The target is a helix-turn-helix transcriptional regulator from the Terrabacteria group.

Target sequence: MLDLLANKWSALAIGALEDGPQRFGQLRRRLEGVSPKVLSQTLRRLEDHGMLTRTVYAEVPPRVEYELTDLGHSASVPLKDLRNWVEENVPRH

Starting nanobody (VHH), with each chain numbered sequentially as shown: EVQLVESGGGVVQPGGSLRLSCAASGFTVEDHFLYWYRQAAGIERELIAAIDPGDFTDYVDSVKGRFTISRDNSENTMYLQMNSLRAEDTGLYYCATVEYISAYTERVYWGQGTLVTVSS

Structure prediction before any mutation:
């Protein structure tokens, strides 16, 4: 779990999902620089660890959404605090 | 322009095998969600297999263990290996992909379909 949450893309994906369900394309655009492969792998690892759920809506084509579980939301709080600390104390590029 | 062209459909006996191909142009299969659908007569088109950019695959229960979706990034082509075919697998098979135009806008591209007939 700690190795998962220490991952940059895992932390950013959890942050992006704290406001509600997101589609893959929405997450890709919010997580600047992430490749589709890395994002897909990150979301699968989070799902496998119970941090989010993947819901497929039976449409043509299917609409796939990702949403934090209760566990995922509980993790988003300390990660948000870490992000705020970084933004206040560490210069950006 | 985005194009998808299916091939490999045909007539096969129950228990037989076929391999469908979906040749893509105008986009890179490596970076996209790719889907196989089928449509039997009188039935709505159904999703049967999906592969995501991370190579994770999903199947409907009726084809699990018999069908395998894959892709070859060097040939920019997706495949559906169909084994242990049954009469109920008869139908028109489509490949599809989704382009993310903006954060809230998606566009779907379809192939024209390839016919698979399973009969004795």
């Amino acid at each position: 779990m700690l190795d998962l949450l220490a991952n940059k893309w895992s932390a950013l994906a959890i942050g992006a999902l704290e406001d509600g369900p997101q589609r893959f394309g929405q997450l890709r655009r919010r997580l600047e620089g992430v490749s589709p492969k890395v994002l897909s792998q990150t979301l699968r690892r989070l799902e496998d660890h119970g941090m989010l759920t993947r819901t497929v809506y039976a449409e043509v084509p299917p609409r796939v959404e990702y949403e934090l579980t209760d566990l995922g939301h509980s993790a988003s709080v300390p990660l948000k605090d870490l992000r705020n600390w970084v933004e206040e104390n560490v210069p950006r590029h | 322009e985005v194009q998808l062209v299916e091939s490999g459909g045909g007539v096969v006996q129950p228990g037989g095998s076929l391999r469908l191909s979906c040749a893509a142009s105008g986009f890179t299969v490596e970076d996209h969600f790719l889907y196989w659908y089928r449509q039997a007569a009188g039935i709505e088109r159904e999703l049967i297999a999906a592969i995501d950019p991370g190579d994770f695959t999903d199947y409907v229960d009726s084809v699990k263990g018999r069908f395998t979706i894959s892709r070859d990034n060097s040939e920019n082509t997706m495949y559906l290996q169909m084994n242990s075919l049954r009469a109920e697998d008869t139908g028109l098979y489509y490949c599809a992909t989704v382009e993310y135009i903006s954060a809230y806008t998606e566009r779907v591209y379809w192939g024209q379909g390839t016919l698979v007939t399973v009969s004795s």

All structures and effects on binding are computed predictions, not measurements.

The first mutant combines F33L and D58G, and its predicted binding is weaker than that of the starting design, which remains the reference. In CDR1, Leu33 still lies against the target's Phe24, as the larger Phe33 does. In CDR2, Gly58 gives up the salt bridge from Asp58 to target Arg54. Either the smaller hydrophobic surface or the unpartnered arginine could account for the drop.

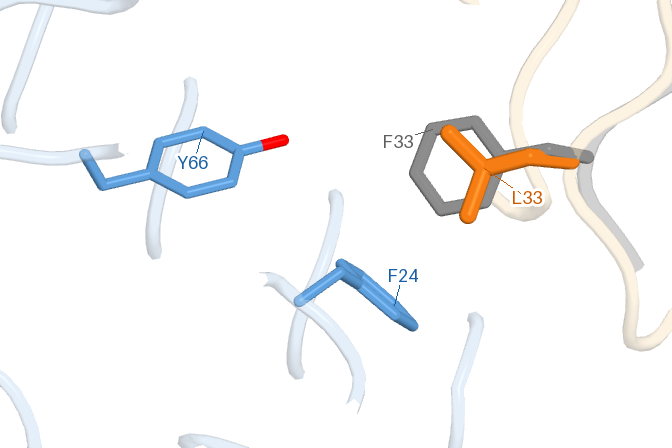
F33L beside target Phe24 and Tyr66, with the old side chain in gray, the new one in orange and target residues in blue. These views use one predicted model apiece and draw its polar contacts as dashes; some don't hold up in repeat predictions, and the text doesn't count them.

With Y100H, predicted affinity is about the same. This CDR3 residue keeps its contact with target Gly25 and its backbone hydrogen bond to Arg29. It leaves target Phe24, which the binder's Pro53 now touches, perhaps making up for the smaller ring. Tyr100 stays in the reference.

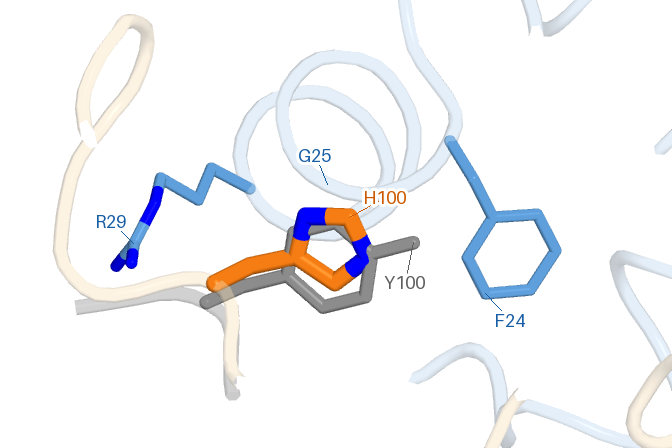
Y100H with target Phe24, Gly25 and Arg29.

D52S together with F56W is predicted to impair binding. Both CDR2 positions keep their partners: Ser52 hydrogen-bonds to target Ser40, and Trp56 rests on target Arg44. Between them, however, Gly54 loses its backbone hydrogen bond to Ser40, which suggests that the loop sits less comfortably.

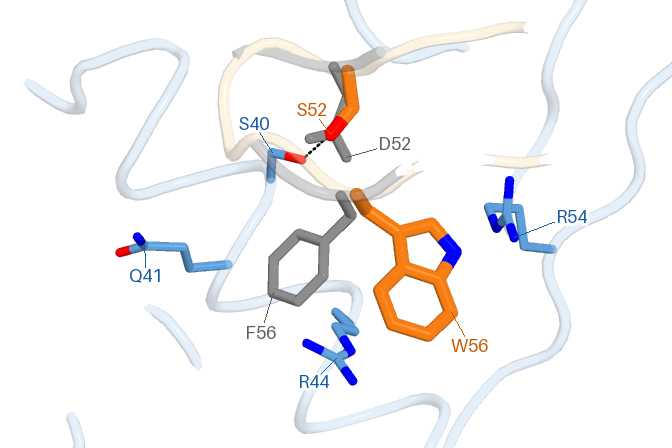
F56W and D52S among target Ser40, Gln41, Arg44 and Arg54.

Pairing G54A with A103V leaves the modelled interaction essentially unchanged. Ala54 trades a backbone hydrogen bond to target Ser40 for packing against Ser40 and Gln41, while Val103 makes fuller contact with target Arg29 than alanine does. The binder also loses the backbone hydrogen bond from its Ile101 to Arg29, so gains and losses may cancel. Neither swap is kept.

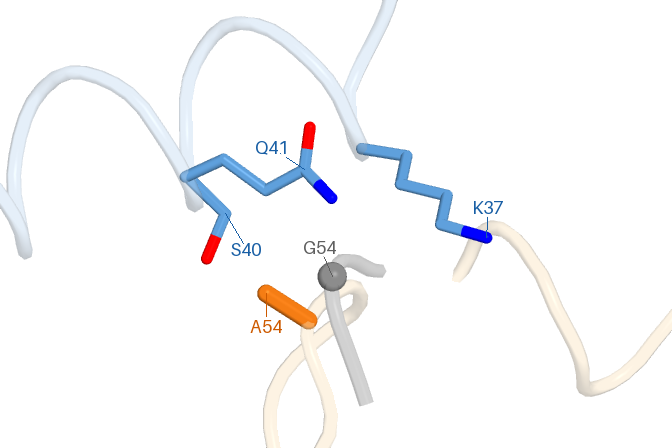
G54A next to target Lys37, Ser40 and Gln41.

A mutant carrying Y35N and Y100F has much the same predicted affinity as the reference and does not replace it. The short Asn35 no longer reaches target Pro62. Phe100 covers target Phe24 and Gly25 just as tyrosine does, though without the backbone hydrogen bond to Arg29. The ring apparently needs no hydroxyl to occupy this patch.

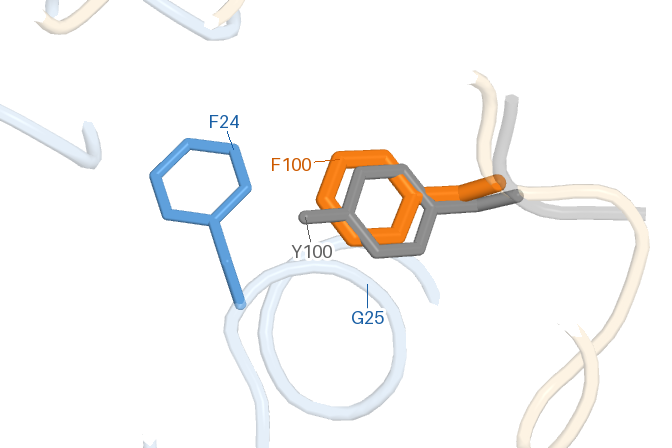
Y100F against target Phe24 and Gly25.

When D52G and D58N are combined, the modelled interaction gets weaker. In the reference, Asp52 hydrogen-bonds to target Ser40 and Asp58 pairs with target Arg54. Removing both negative charges near an arginine is a plausible cost, but the mutant cannot be placed on the target reliably enough to show its contacts.

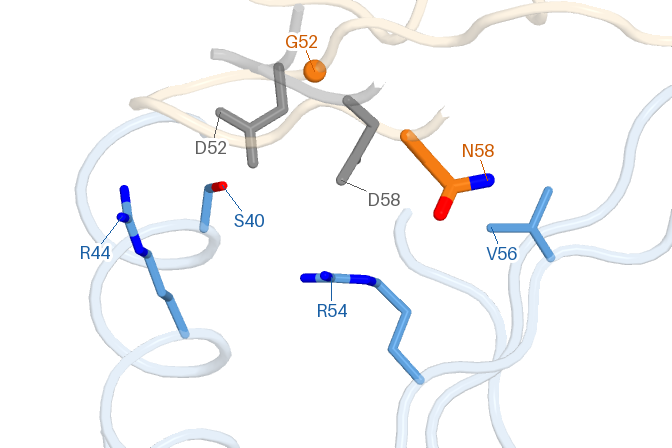
D58N and D52G with target Ser40, Arg44, Arg54 and Val56.

G54L plus F56D lowers predicted affinity. The binding geometry is again uncertain, so any explanation rests on the old contacts. Leucine may crowd the spot where the Gly54 backbone meets target Ser40. Aspartate, despite its complementary charge, lacks the flat face that Phe56 lays against target Arg44.

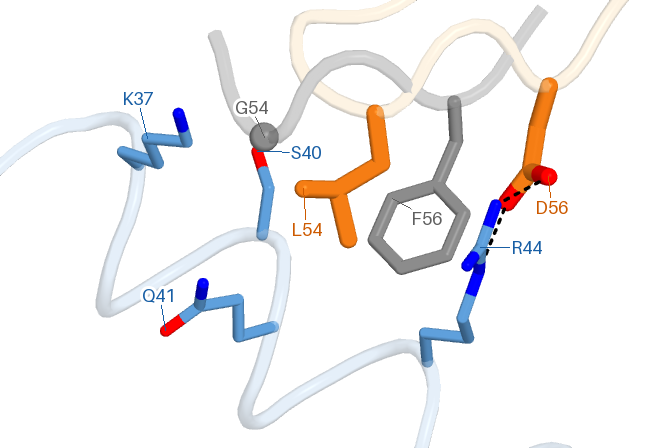
G54L and F56D near target Lys37, Ser40, Gln41 and Arg44.

The single swap P53L gives weaker predicted binding. Pro53 fits against Pro36 and Ser40 on a target helix, and its ring restricts the CDR2 backbone. A larger, more flexible leucine may disturb that fit, although there is no dependable structure of this mutant to confirm it.

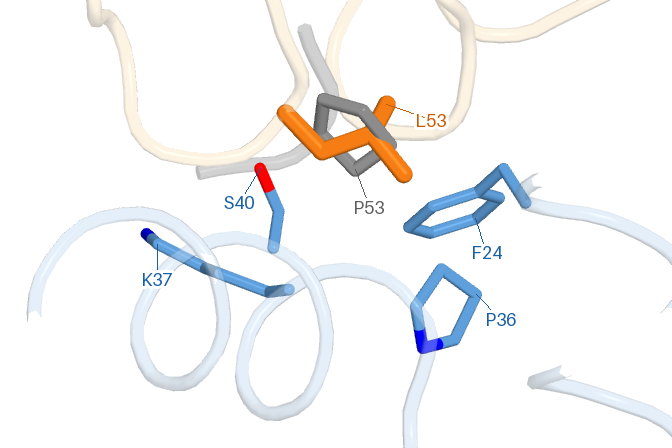
P53L with target Phe24, Pro36, Lys37 and Ser40.

D58W alone is predicted to improve binding, and this mutant becomes the reference. Trp58 gives up the salt bridge to target Arg54 and sets its indole against target Val56. The arginine finds other partners, pairing with the binder's Asp52 and packing with its Phe56. The likely benefit is new hydrophobic contact on the target's strand with the charge still satisfied, something glycine or asparagine at position 58 is poorly suited to provide.

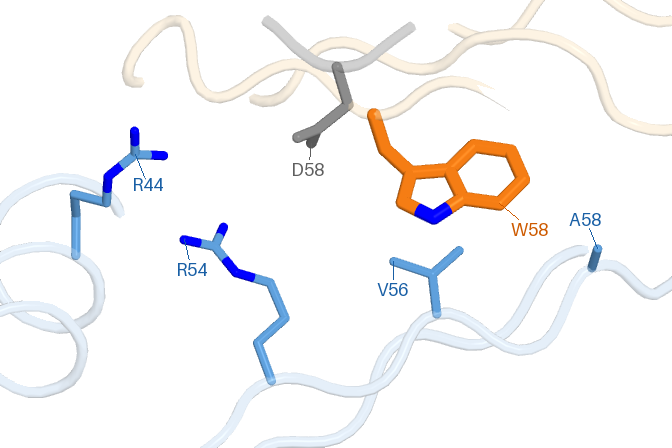
D58W beside target Arg44, Arg54, Val56 and Ala58.

Adding E30S and Y104F makes no appreciable difference to predicted binding, so the reference stands. Neither glutamate nor serine at position 30 holds a consistent contact here. The ring at 104 stays at the edge of the interface, grazing target Gln26 before the swap and Arg29 after it, which may be why so little changes.

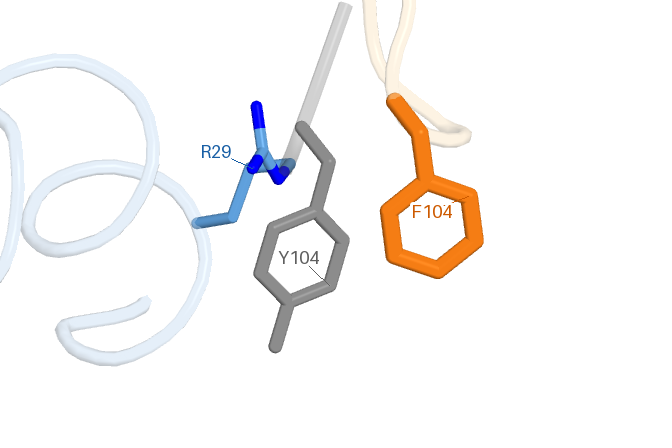
Y104F near target Arg29, with the old binder superimposed on the new pose.

With D52L and W58I, predicted affinity is far lower. Leucine cannot reproduce the hydrogen bond and salt bridge that Asp52 makes to target Ser40 and Arg54, and isoleucine offers target Val56 less surface than tryptophan. The mutant's placement is unreliable, but the pair probably undoes both the polar and the hydrophobic part of this arrangement.

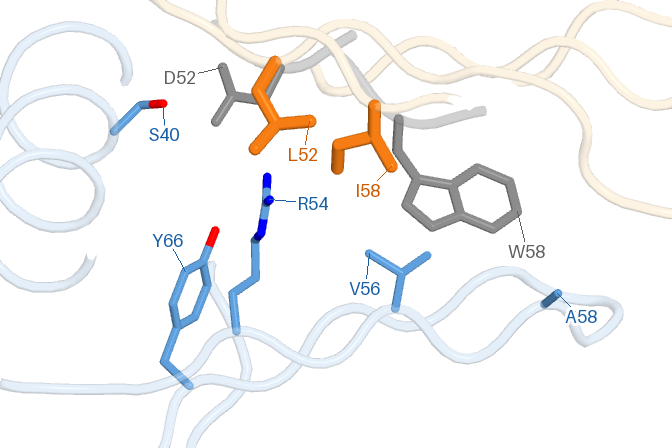
D52L and W58I among target Ser40, Arg54, Val56, Ala58 and Tyr66.

Y100F and Y104F together make the modelled interaction stronger, and both enter the reference. Phe100 shifts from target Gly25 to Phe24, while Phe104 settles against target Arg23 and Gln26, where tyrosine only brushes Gln26. The effects spread beyond CDR3: binder Glu30 gains a salt bridge to target Lys37, binder Leu47 meets target Pro62, and CDR2 loses its hydrogen bonds to Ser40. Each swap has already appeared in a neutral mutant with a different partner, so the gain may depend on the pair reseating the binder.

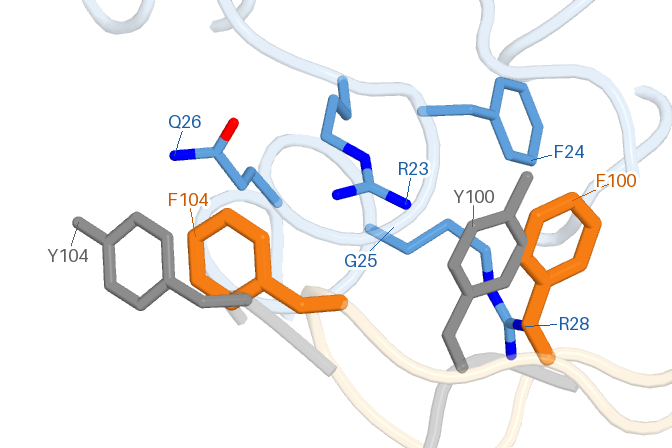
Y100F and Y104F with target Arg23, Phe24, Gly25 and Gln26.

P53L, repeated on this reference, is predicted to impair binding. Proline touches target Lys37 and Ser40, whereas leucine touches Pro36 and Lys37. The hydrogen bonds from CDR2 to Ser40 return, but binder Asp55 loses its backbone hydrogen bond to target Arg44, and binder Phe56 leaves target Val56. Similar outcomes in two backgrounds suggest that proline helps to set the loop's shape.

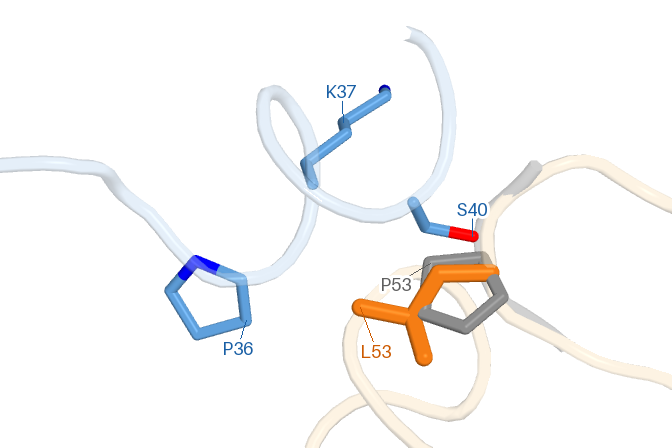
P53L against target Pro36, Lys37 and Ser40.

For G54A with V108M, predicted affinity is higher, and both swaps are carried forward. Ala54 keeps glycine's backbone hydrogen bond to target Arg44 and adds packing against Ser40, Gln41 and Arg44. In CDR3, Val108 reaches only target Pro61, while the longer, flexible Met108 spans Val60, Pro61 and Pro62. Both appear to fill spare room without displacing other contacts, and their shares of the gain cannot be separated.

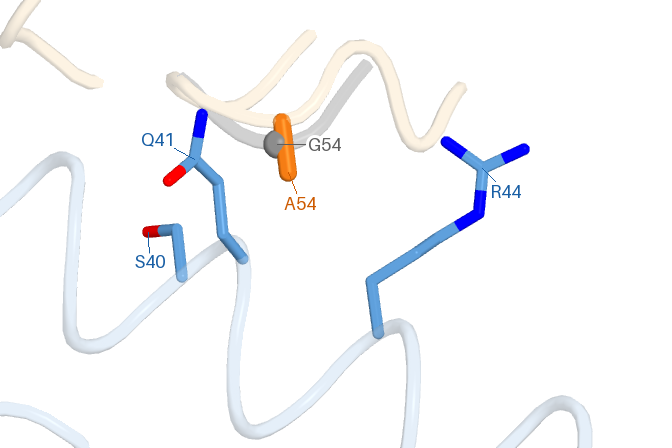
G54A beside target Ser40, Gln41 and Arg44.

E30Q combined with the reversion F100Y weakens predicted binding. Neutral Gln30 loses the salt bridge to target Lys37 and hardly reaches that residue. Tyr100 still meets target Phe24 and adds Gly25. The missing charge pair is the more visible loss, but the restored hydroxyl may also contribute.

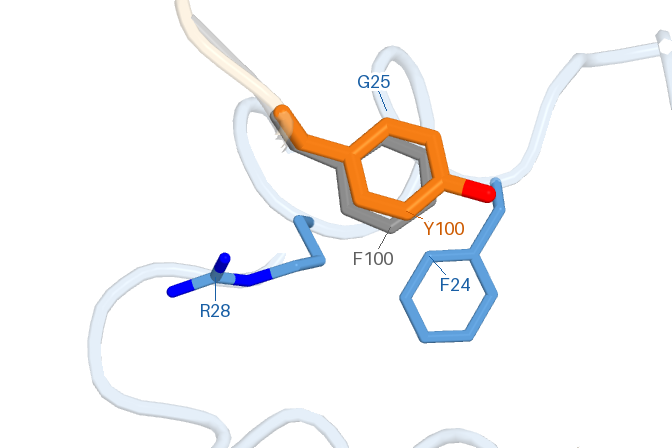
F100Y with target Phe24, Gly25 and Arg28.

In the mutant with F33L and F104M, the modelled interaction gets much weaker. Leu33 stays on target Phe24, but Met104 only skims Arg23 and Gln26, the target residues on which Phe104 rests. A flat ring probably suits their planar side-chain ends better than a flexible chain does. F33L has now appeared in two mutants with weaker predicted binding, though never alone.

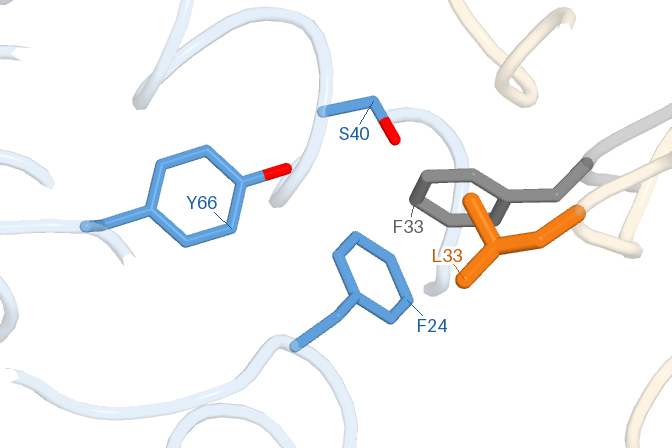
F33L among target Phe24, Ser40 and Tyr66.

A103L and E106Q are together predicted to impair binding severely. Leu103 touches target Gln26 and Arg29 but loses the backbone-to-backbone hydrogen bond that Ala103 makes with Gln26. Gln106 remains against target Pro61 without glutamate's salt bridge to Arg23. The extra bulk seems a poor exchange for these polar links.

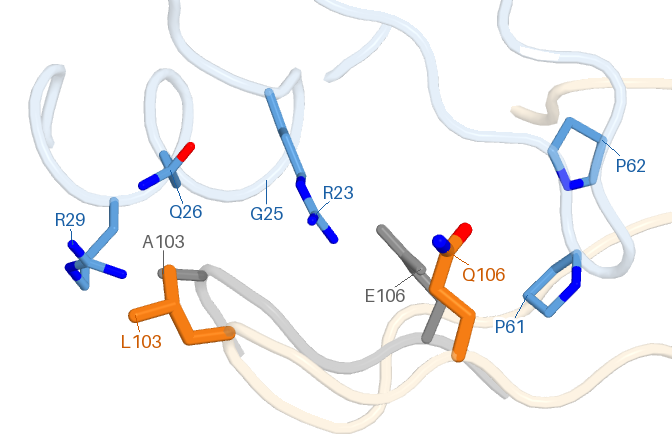
A103L and E106Q near target Arg23, Gln26, Arg29 and Pro61.

With Y35F and F100L, predicted binding is far weaker. Phe35 keeps the contact with target Pro62, whereas Leu100 moves off target Phe24 and onto Gly25, Gln26 and Arg29. Elsewhere, binder Glu30 and Pro53 stop packing against target Lys37, and binder Leu47 leaves Pro62. Losing the aromatic ring at 100 may shift the binder, although a role for the Tyr35 hydroxyl cannot be excluded.

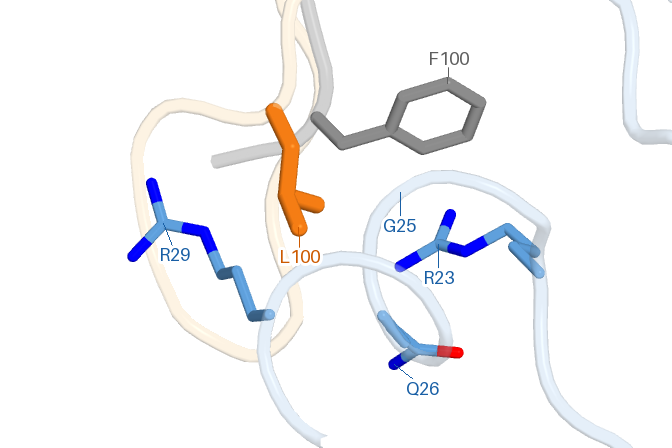
F100L with target Arg23, Gly25, Gln26 and Arg29, the old binder overlaid on the new pose.

Combining S102Q with A103Y sharply lowers predicted affinity. Ser102 only grazes target Gly25, but Ala103 both packs against target Gln26 and hydrogen-bonds to its backbone. Neither replacement holds a lasting contact, and binder Glu106 also slips off target Pro61. The larger side chains may keep this part of CDR3 from approaching closely.

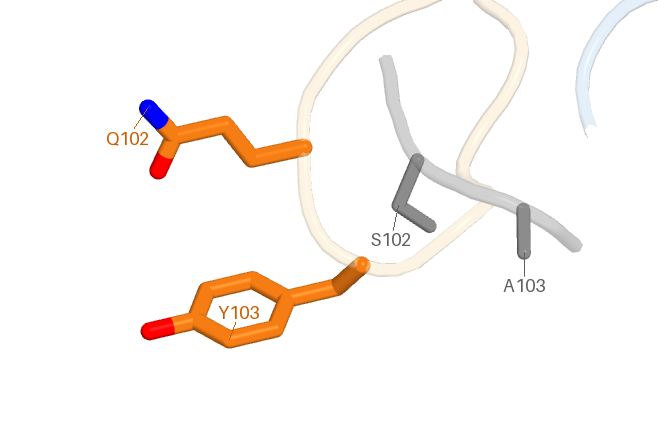
A103Y and S102Q, with the old binder overlaid on the new pose and no target residue near enough to draw.

The best design overall carries G54A, D58W, Y100F, Y104F and V108M, and its predicted binding is far stronger than that of the starting nanobody, with a confidently modelled interface.

Final sequence: EVQLVESGGGVVQPGGSLRLSCAASGFTVEDHFLYWYRQAAGIERELIAAIDPADFTWYVDSVKGRFTISRDNSENTMYLQMNSLRAEDTGLYYCATVEFISAFTERMYWGQGTLVTVSS

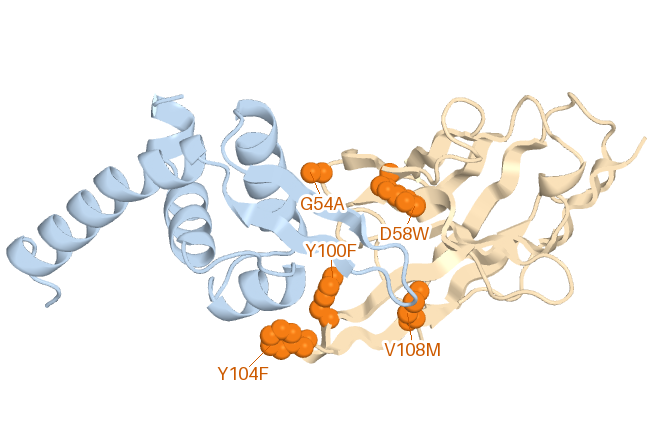
The final complex, with the target in pale blue, the binder in pale orange and the side chains that differ from the start as orange spheres.

Against this target, the predictions favor a binder that covers exposed nonpolar patches and places acidic side chains by the nearby positive charges. The clearest case is tryptophan at 58, against target Val56 and Ala58, the only favorable swap tested alone. Paired swaps support phenylalanine at 100 against target Phe24, phenylalanine at 104 against Arg23 and Gln26, and methionine at 108 along Val60 to Pro62. The binder's Phe33 shares the Phe24 patch, and its Tyr35, Tyr37, Leu47 and Trp110 surround the same target loop as Met108. The favored charge pairs join binder Glu30, Asp52 and Glu106 to target Lys37, Arg54 and Arg23, respectively.

Where the binder's loops run close to the target's helices, the predictions favor compact residues: proline at 53 and alanine at 54 and 103. They argue against leucine at 53 and, less certainly because the swaps come in pairs, against large side chains at 54, 102 or 103, removing the acids at 30, 52 or 106, and replacing the rings at 33, 56, 100 or 104 with non-aromatic side chains.